Engineer: Which surface does this minibinder cover? The target is bacterial ferrous iron transport protein A: MQKPCQSETCNVCQSPSTCALNTLGIGCRGNVVSVSGDSEVRRRLLEMGFCNGATVEVIRRAPLGDPIEFRLRGYHLSLRGEQAKHVTIAQT

The starting binder is: GGPPGDWEIFVPPNPEEYGYDENLPVLVIARFKGRTYRAIMTYKDYNRLFELSFDEAKELLKDMLREQLGNEDFDADEFVDSNYPR

In silico complex, binder last:
């Protein structure tokens, strides 16, 4: 049984290799592969710590659909879905 | 793609250093109709966004933005409704 994100309904990762962070289910984890978007978006995400190889875990998601709270490098932060979609992760 | 509503939340990196004080400031940056606005949400209200129902969380956002940005020529109701149309 391969359920890397602990959810039976976690069909959001289209590949066992990578997916967008905004699609990762609650309780699932991954390592940052890349950050996309324009230079301003990329700069902000990198400054928050979404650097290549960083481990990120989805902690909770607001009922509005976002913000989404993550654990990154031992601390918590939140992103809008539109921000999180620019972070590509390799699910673990 | 979703609606063009654009806002960011900045939570202090180590809230535990502040004892998870419910009054810790959480910066909200909203971009709407070519302008950028700043508001402060308490850590208490930030946590409530995750605990409230859809409609309640939506109203919390409206109330917070209306209270802080009412003098900024910013329509909080329109902004939130455009981001969360349900």

Analyst: It covers several strands, their connecting loops and nearby helices, where charged and nonpolar side chains mingle. All structures and binding changes here are computed, with no measurement to confirm them.

Engineer: Each round mutates the best binder so far, the parent sequence. What does E8Y+F50E do?

Analyst: E8 forms a salt bridge with target R44, and F50 rests against target R60, R61, A62, P67 and E69. Computed binding goes down sharply. No reliable pose emerges, but glutamate probably replaces the ring's broad nonpolar face poorly.

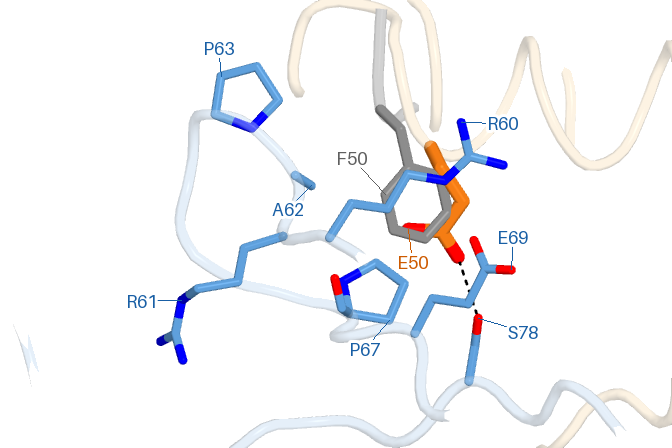
F50E near target R60, P67 and E69, with the old side chain gray, the new orange and target residues blue. The close-ups each come from a single predicted structure, whose polar contacts are dashed; a bond that most other predictions lack is treated as absent in the text.

Engineer: And G5E+E8Y+Y84F?

Analyst: G5 grazes target R80, E8 pairs with target R44, and Y84 touches target L64 and hydrogen-bonds to target D66 and R80. The set is predicted to be neutral. In a shifted pose, E5 pairs with target R44, Y8 meets target P67, L79 and R80, and F84 lacks those hydrogen bonds. Gains may offset losses.

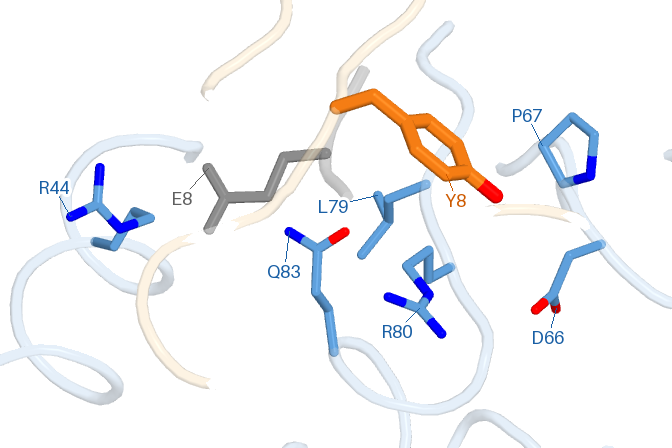
E8Y beside target R44, P67, L79 and R80.

Engineer: What about F50L+L52A?

Analyst: F50 covers the patch around target A62, while L52 skims target P63. The pair is far inferior by the score, with no dependable pose. Leucine may be too small for that patch.

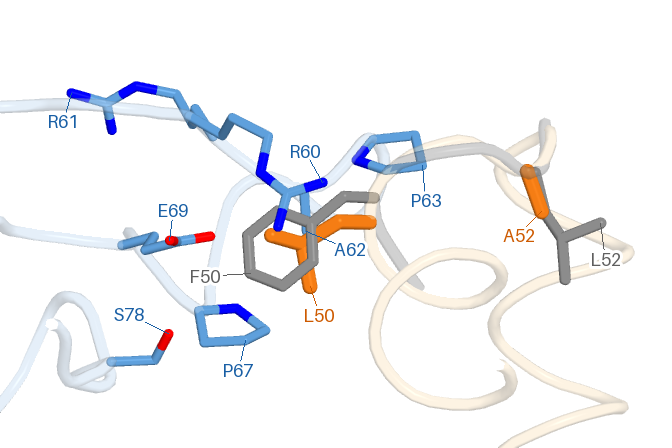
F50L+L52A near target A62, P63 and P67.

Engineer: How does F50Y+Y84I fare?

Analyst: F50 sits on that same patch, and Y84 bonds to target D66 and R80. Computed binding goes down. Y50 gains a hydrogen bond to target S78 but leaves target P67, and I84 retains only target L64. Either loss could matter.

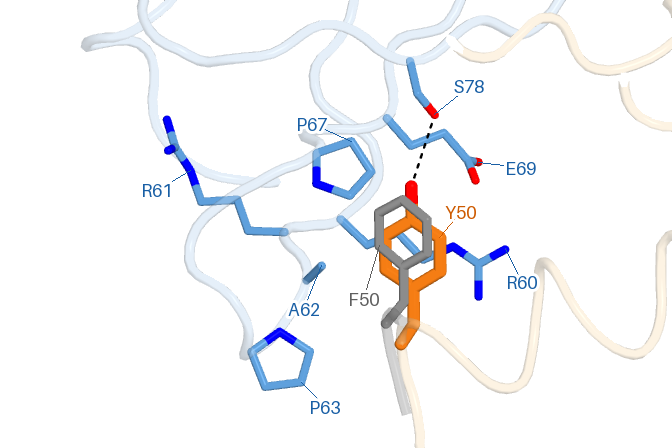
F50Y with target P67, E69 and S78.

Engineer: And W7Y+L52Y?

Analyst: W7 lies against target P67 and R80, and L52 brushes target P63. The pair is predicted to boost binding and becomes the parent sequence. Both tyrosines keep those contacts. E8 loses its salt bridge, but I9 and V11 gain backbone hydrogen bonds to target S78 and H76, suggesting better strand pairing.

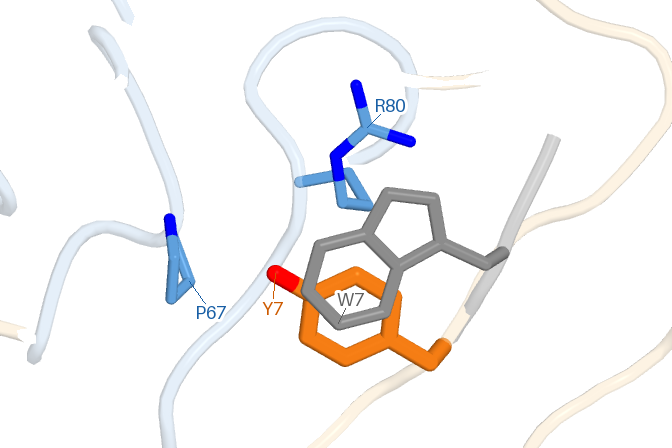
W7Y beside target P67 and R80.

Engineer: What follows from N83Y+Y84I?

Analyst: Both original residues hydrogen-bond to target R80, and Y84 also to target D66. The prediction is strongly deleterious. Y83 still touches target R80 and I84 target L64, but the hydrogen bonds vanish, and packing apparently cannot compensate.

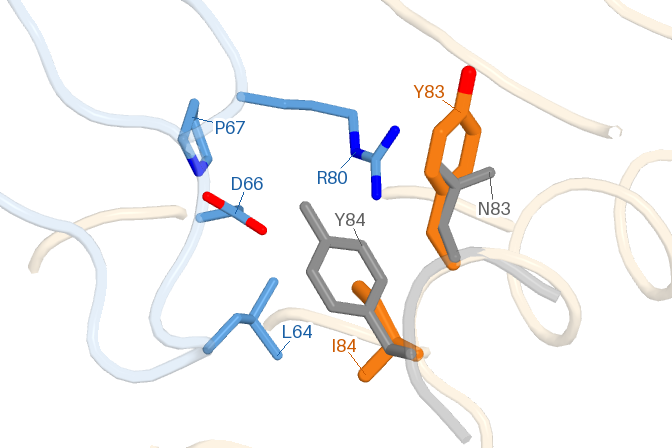
N83Y+Y84I near target L64, D66 and R80.

Engineer: And P3D+F50Q+N83W?

Analyst: P3 has no stable partner, F50 covers its patch, and N83 bonds to target R80. Computed binding drops steeply, leaving no trustworthy pose. Losing the ring or the asparagine's bonding could be responsible.

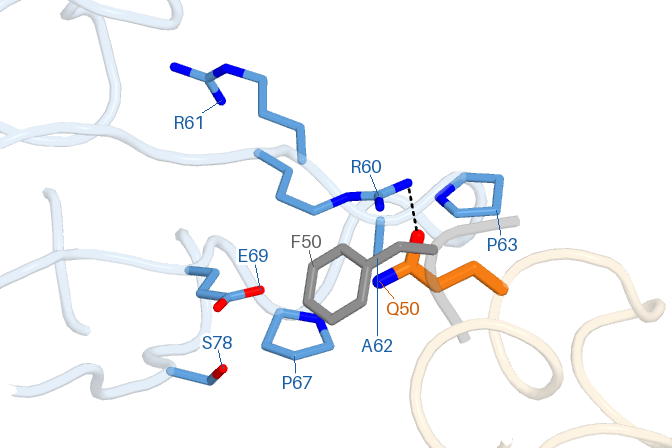
F50Q among target R60, A62 and E69.

Engineer: What does V11I+R31E+L49M give?

Analyst: V11 pairs backbones with target H76, R31 lies against like-charged target R44, and L49 grazes target A62 and P63. The variant is inferior by the score. E31 gains a salt bridge to target R44 but approaches negative target E40, M49 reaches target P67, and I11 loses the backbone bond. The costs seem to dominate.

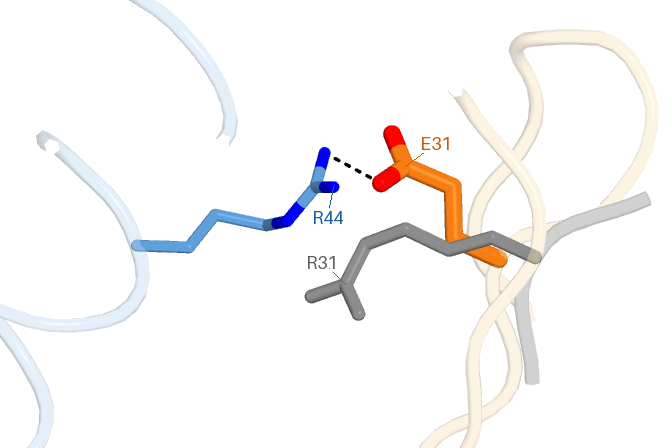
R31E beside target R44.

Engineer: How about E8M+Y20E?

Analyst: E8 now touches target M48 and hydrogen-bonds to target Q83, while Y20 has no lasting contact. Computed binding goes up, making this the parent sequence. M8 only skims target S78 to R80 and Q83, but the pose shifts, bonding Y7 to target R44 and D6's backbone to target Q83. That repositioning may explain the gain.

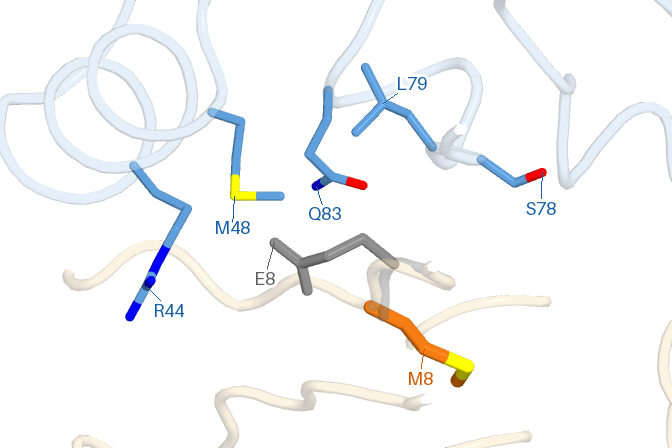
E8M near target M48, L79 and Q83.

Engineer: And G5R+R31K?

Analyst: G5 brushes target D38, E40 and V41, and R31 now forms a salt bridge with target E40. The pair is predicted to diminish binding greatly. K31 keeps the bridge and R5 makes little contact, while D6 loses its bond and F50 leaves target P67. Perhaps the loop needs glycine's flexibility in this pose.

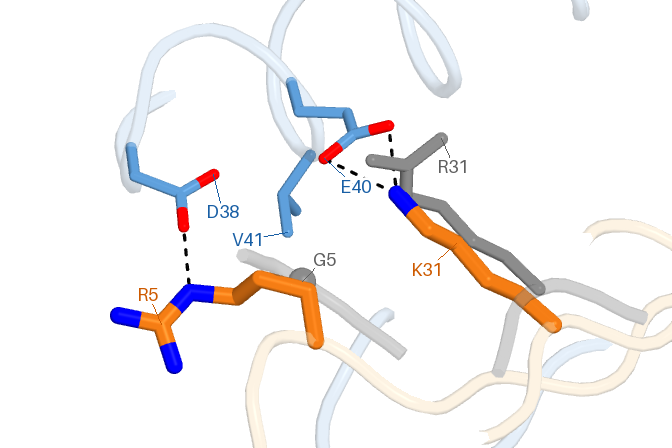
G5R+R31K with target D38, E40 and V41.

Engineer: What about Y7W+Y46F+A57S?

Analyst: Y7 hydrogen-bonds to target R44, Y46 to target E69 and S78, and A57 touches target L64. By the score, this is far inferior. No pose is reliable, though removing both hydrogen-bonding hydroxyls is a plausible cause.

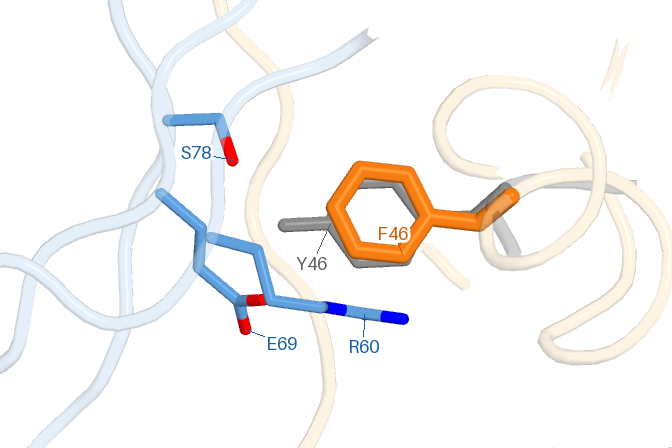
Y46F beside target R60, E69 and S78.

Engineer: And Y7W+Y52L+F54Y?

Analyst: Y7 bonds to target R44, Y52 skims target P63, and F54 rests on target L64. Computed binding goes down. The replacements keep similar packing, but W7 lacks the hydrogen bond and D6 loses its own, which may account for the decline.

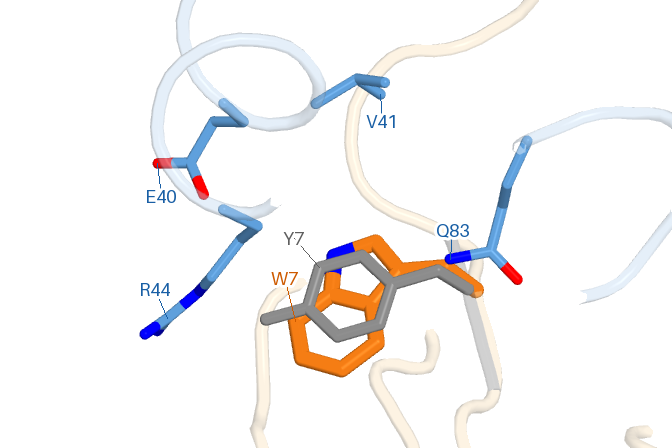
Y7W near target R44 and Q83.

Engineer: How does D6S+E16I do?

Analyst: D6's backbone bonds to target Q83, and E16 forms a salt bridge with target R71. The pair is predicted to be deleterious. Both interactions disappear, as do N14's bond to target G74 and P15's contact with target H76. The bridge may steady that binder loop.

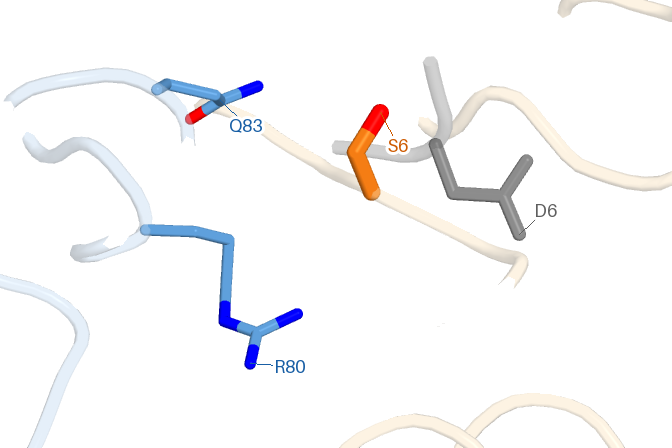
D6S near target R80 and Q83, with the old binder laid onto the new pose.

Engineer: And Y52L+N83F+Y84F?

Analyst: Y52 grazes target P63, N83 bonds to target R80, and Y84 touches target L64, D66 and R80. Computed binding falls sharply. F83 keeps the backbone bond but loses the side-chain one, and F84 retains only target R80. Polar groups probably help seat this segment.

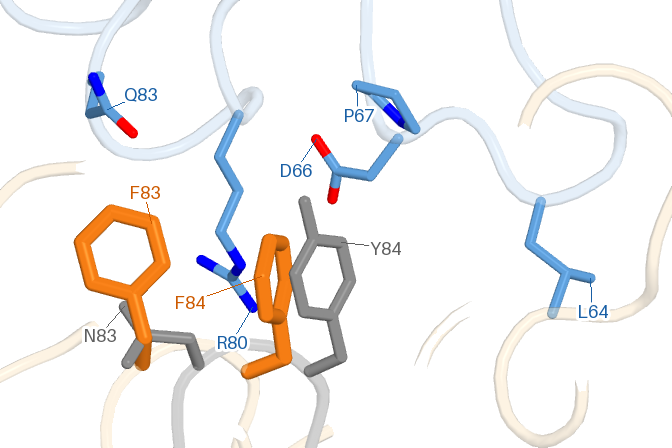
N83F+Y84F with target L64, D66 and R80.

Engineer: What happens with G5Y+Y7L?

Analyst: G5 lightly meets the surface around target V41, and Y7 bonds to target R44. The result is much inferior by the score. The pose shifts, both new residues lie toward target R80, and I9 leaves target R44 and M48. Y7 may help hold the strand in place.

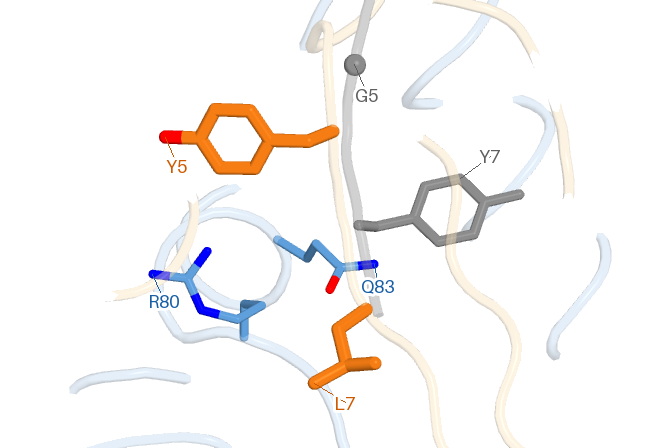
G5Y+Y7L near target R80 and Q83, with the old binder laid onto the new pose.

Engineer: And E16I+Y43I?

Analyst: E16 pairs with target R71, while Y43 skims target R60. These mutations are predicted to diminish binding. Neither isoleucine finds a steady partner, and N14 again loses target G74. This points to the salt bridge, although E16I never appears alone.

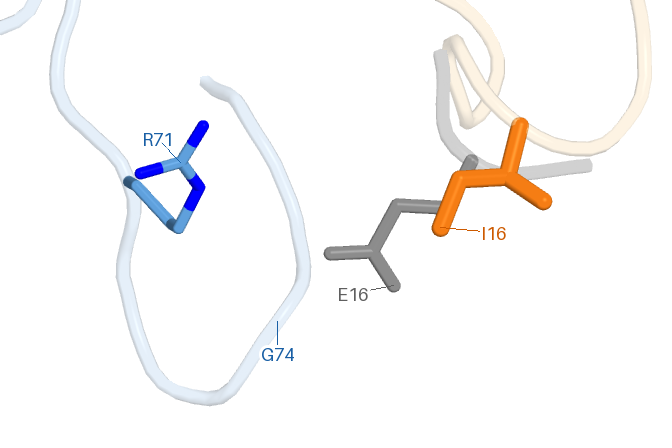
E16I beside target R71 and G74.

Engineer: What about I29L+F54R+N71D?

Analyst: F54 rests on target L64, and the other two lack stable contacts. The set is predicted to be beneficial and becomes the parent sequence. L29 takes over target M48 from I9, R54 keeps target L64, and Y84 reaches target P67. Leucine's shape may suit the methionine, but no mutation can be credited alone.

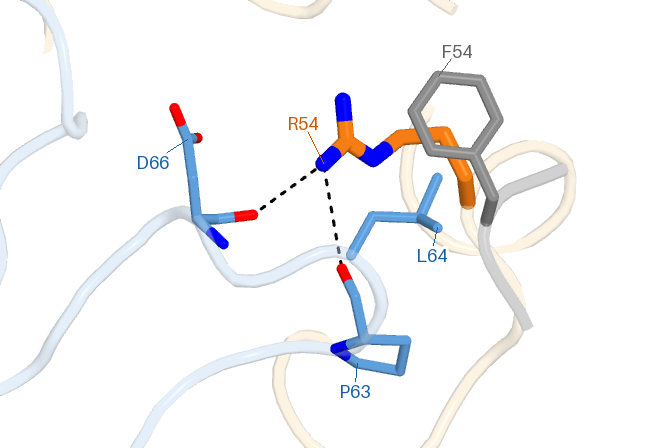
F54R near target P63, L64 and D66.

Engineer: And Y7K+L49W?

Analyst: Y7 lies against target V41, R44 and Q83, and L49 brushes target A62 and P63. Computed binding goes far down, without a credible pose. Target R44 might repel lysine, or tryptophan might crowd the interface.

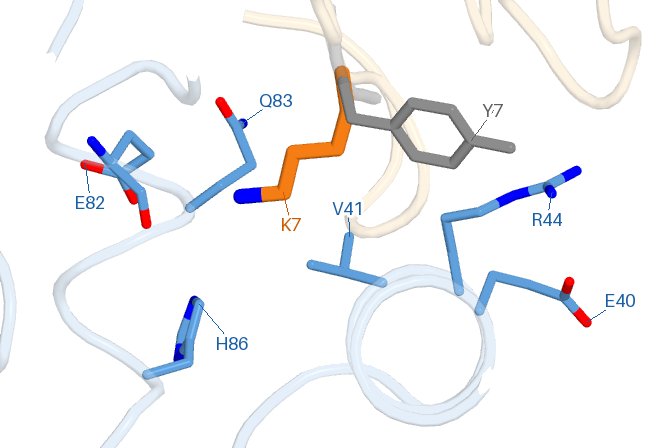
Y7K near target V41, R44 and Q83, with the variant laid onto the earlier design's pose.

Engineer: Which design is best overall?

Analyst: The one carrying W7Y+E8M+Y20E+I29L+L52Y+F54R+N71D is far superior to the start by the score, with a confidently predicted interface. Its sequence is: GGPPGDYMIFVPPNPEEYGEDENLPVLVLARFKGRTYRAIMTYKDYNRLFEYSRDEAKELLKDMLREQLGDEDFDADEFVDSNYPR

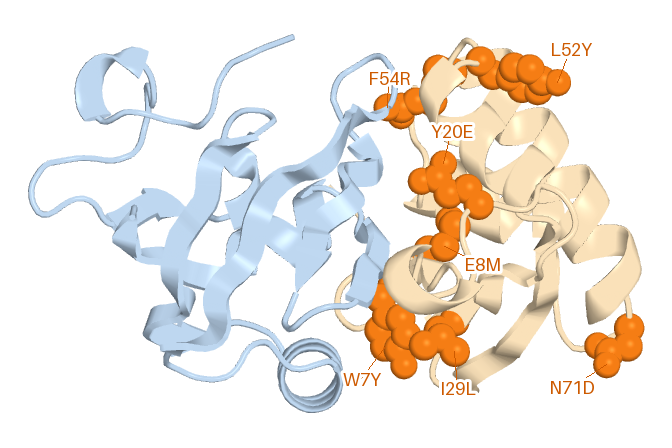
The final complex, with the target pale blue, the binder pale orange and mutated side chains as orange spheres.

Engineer: So what does this target want from a binder?

Analyst: The predictions favor a binder strand paired with the target's, through F10's backbone and target S78. Around it, they favor nonpolar packing: F50 on the patch by target A62 and P67, I9 on target L79, and L29 on target M48.

They also favor hydrogen-bonding side chains: Y7 at target R44, Y46 at target E69 and S78, and N47 at target R60. An acidic E16 suits target R71, and N83 and Y84 suit the region around target R80 and P67.

Since the mutations come in groups, individual roles remain inferences. Still, the predictions argue against replacing F50, removing the hydroxyls of Y7 and Y46, making binder position 16 nonpolar, or putting a bulky aromatic at binder position 83.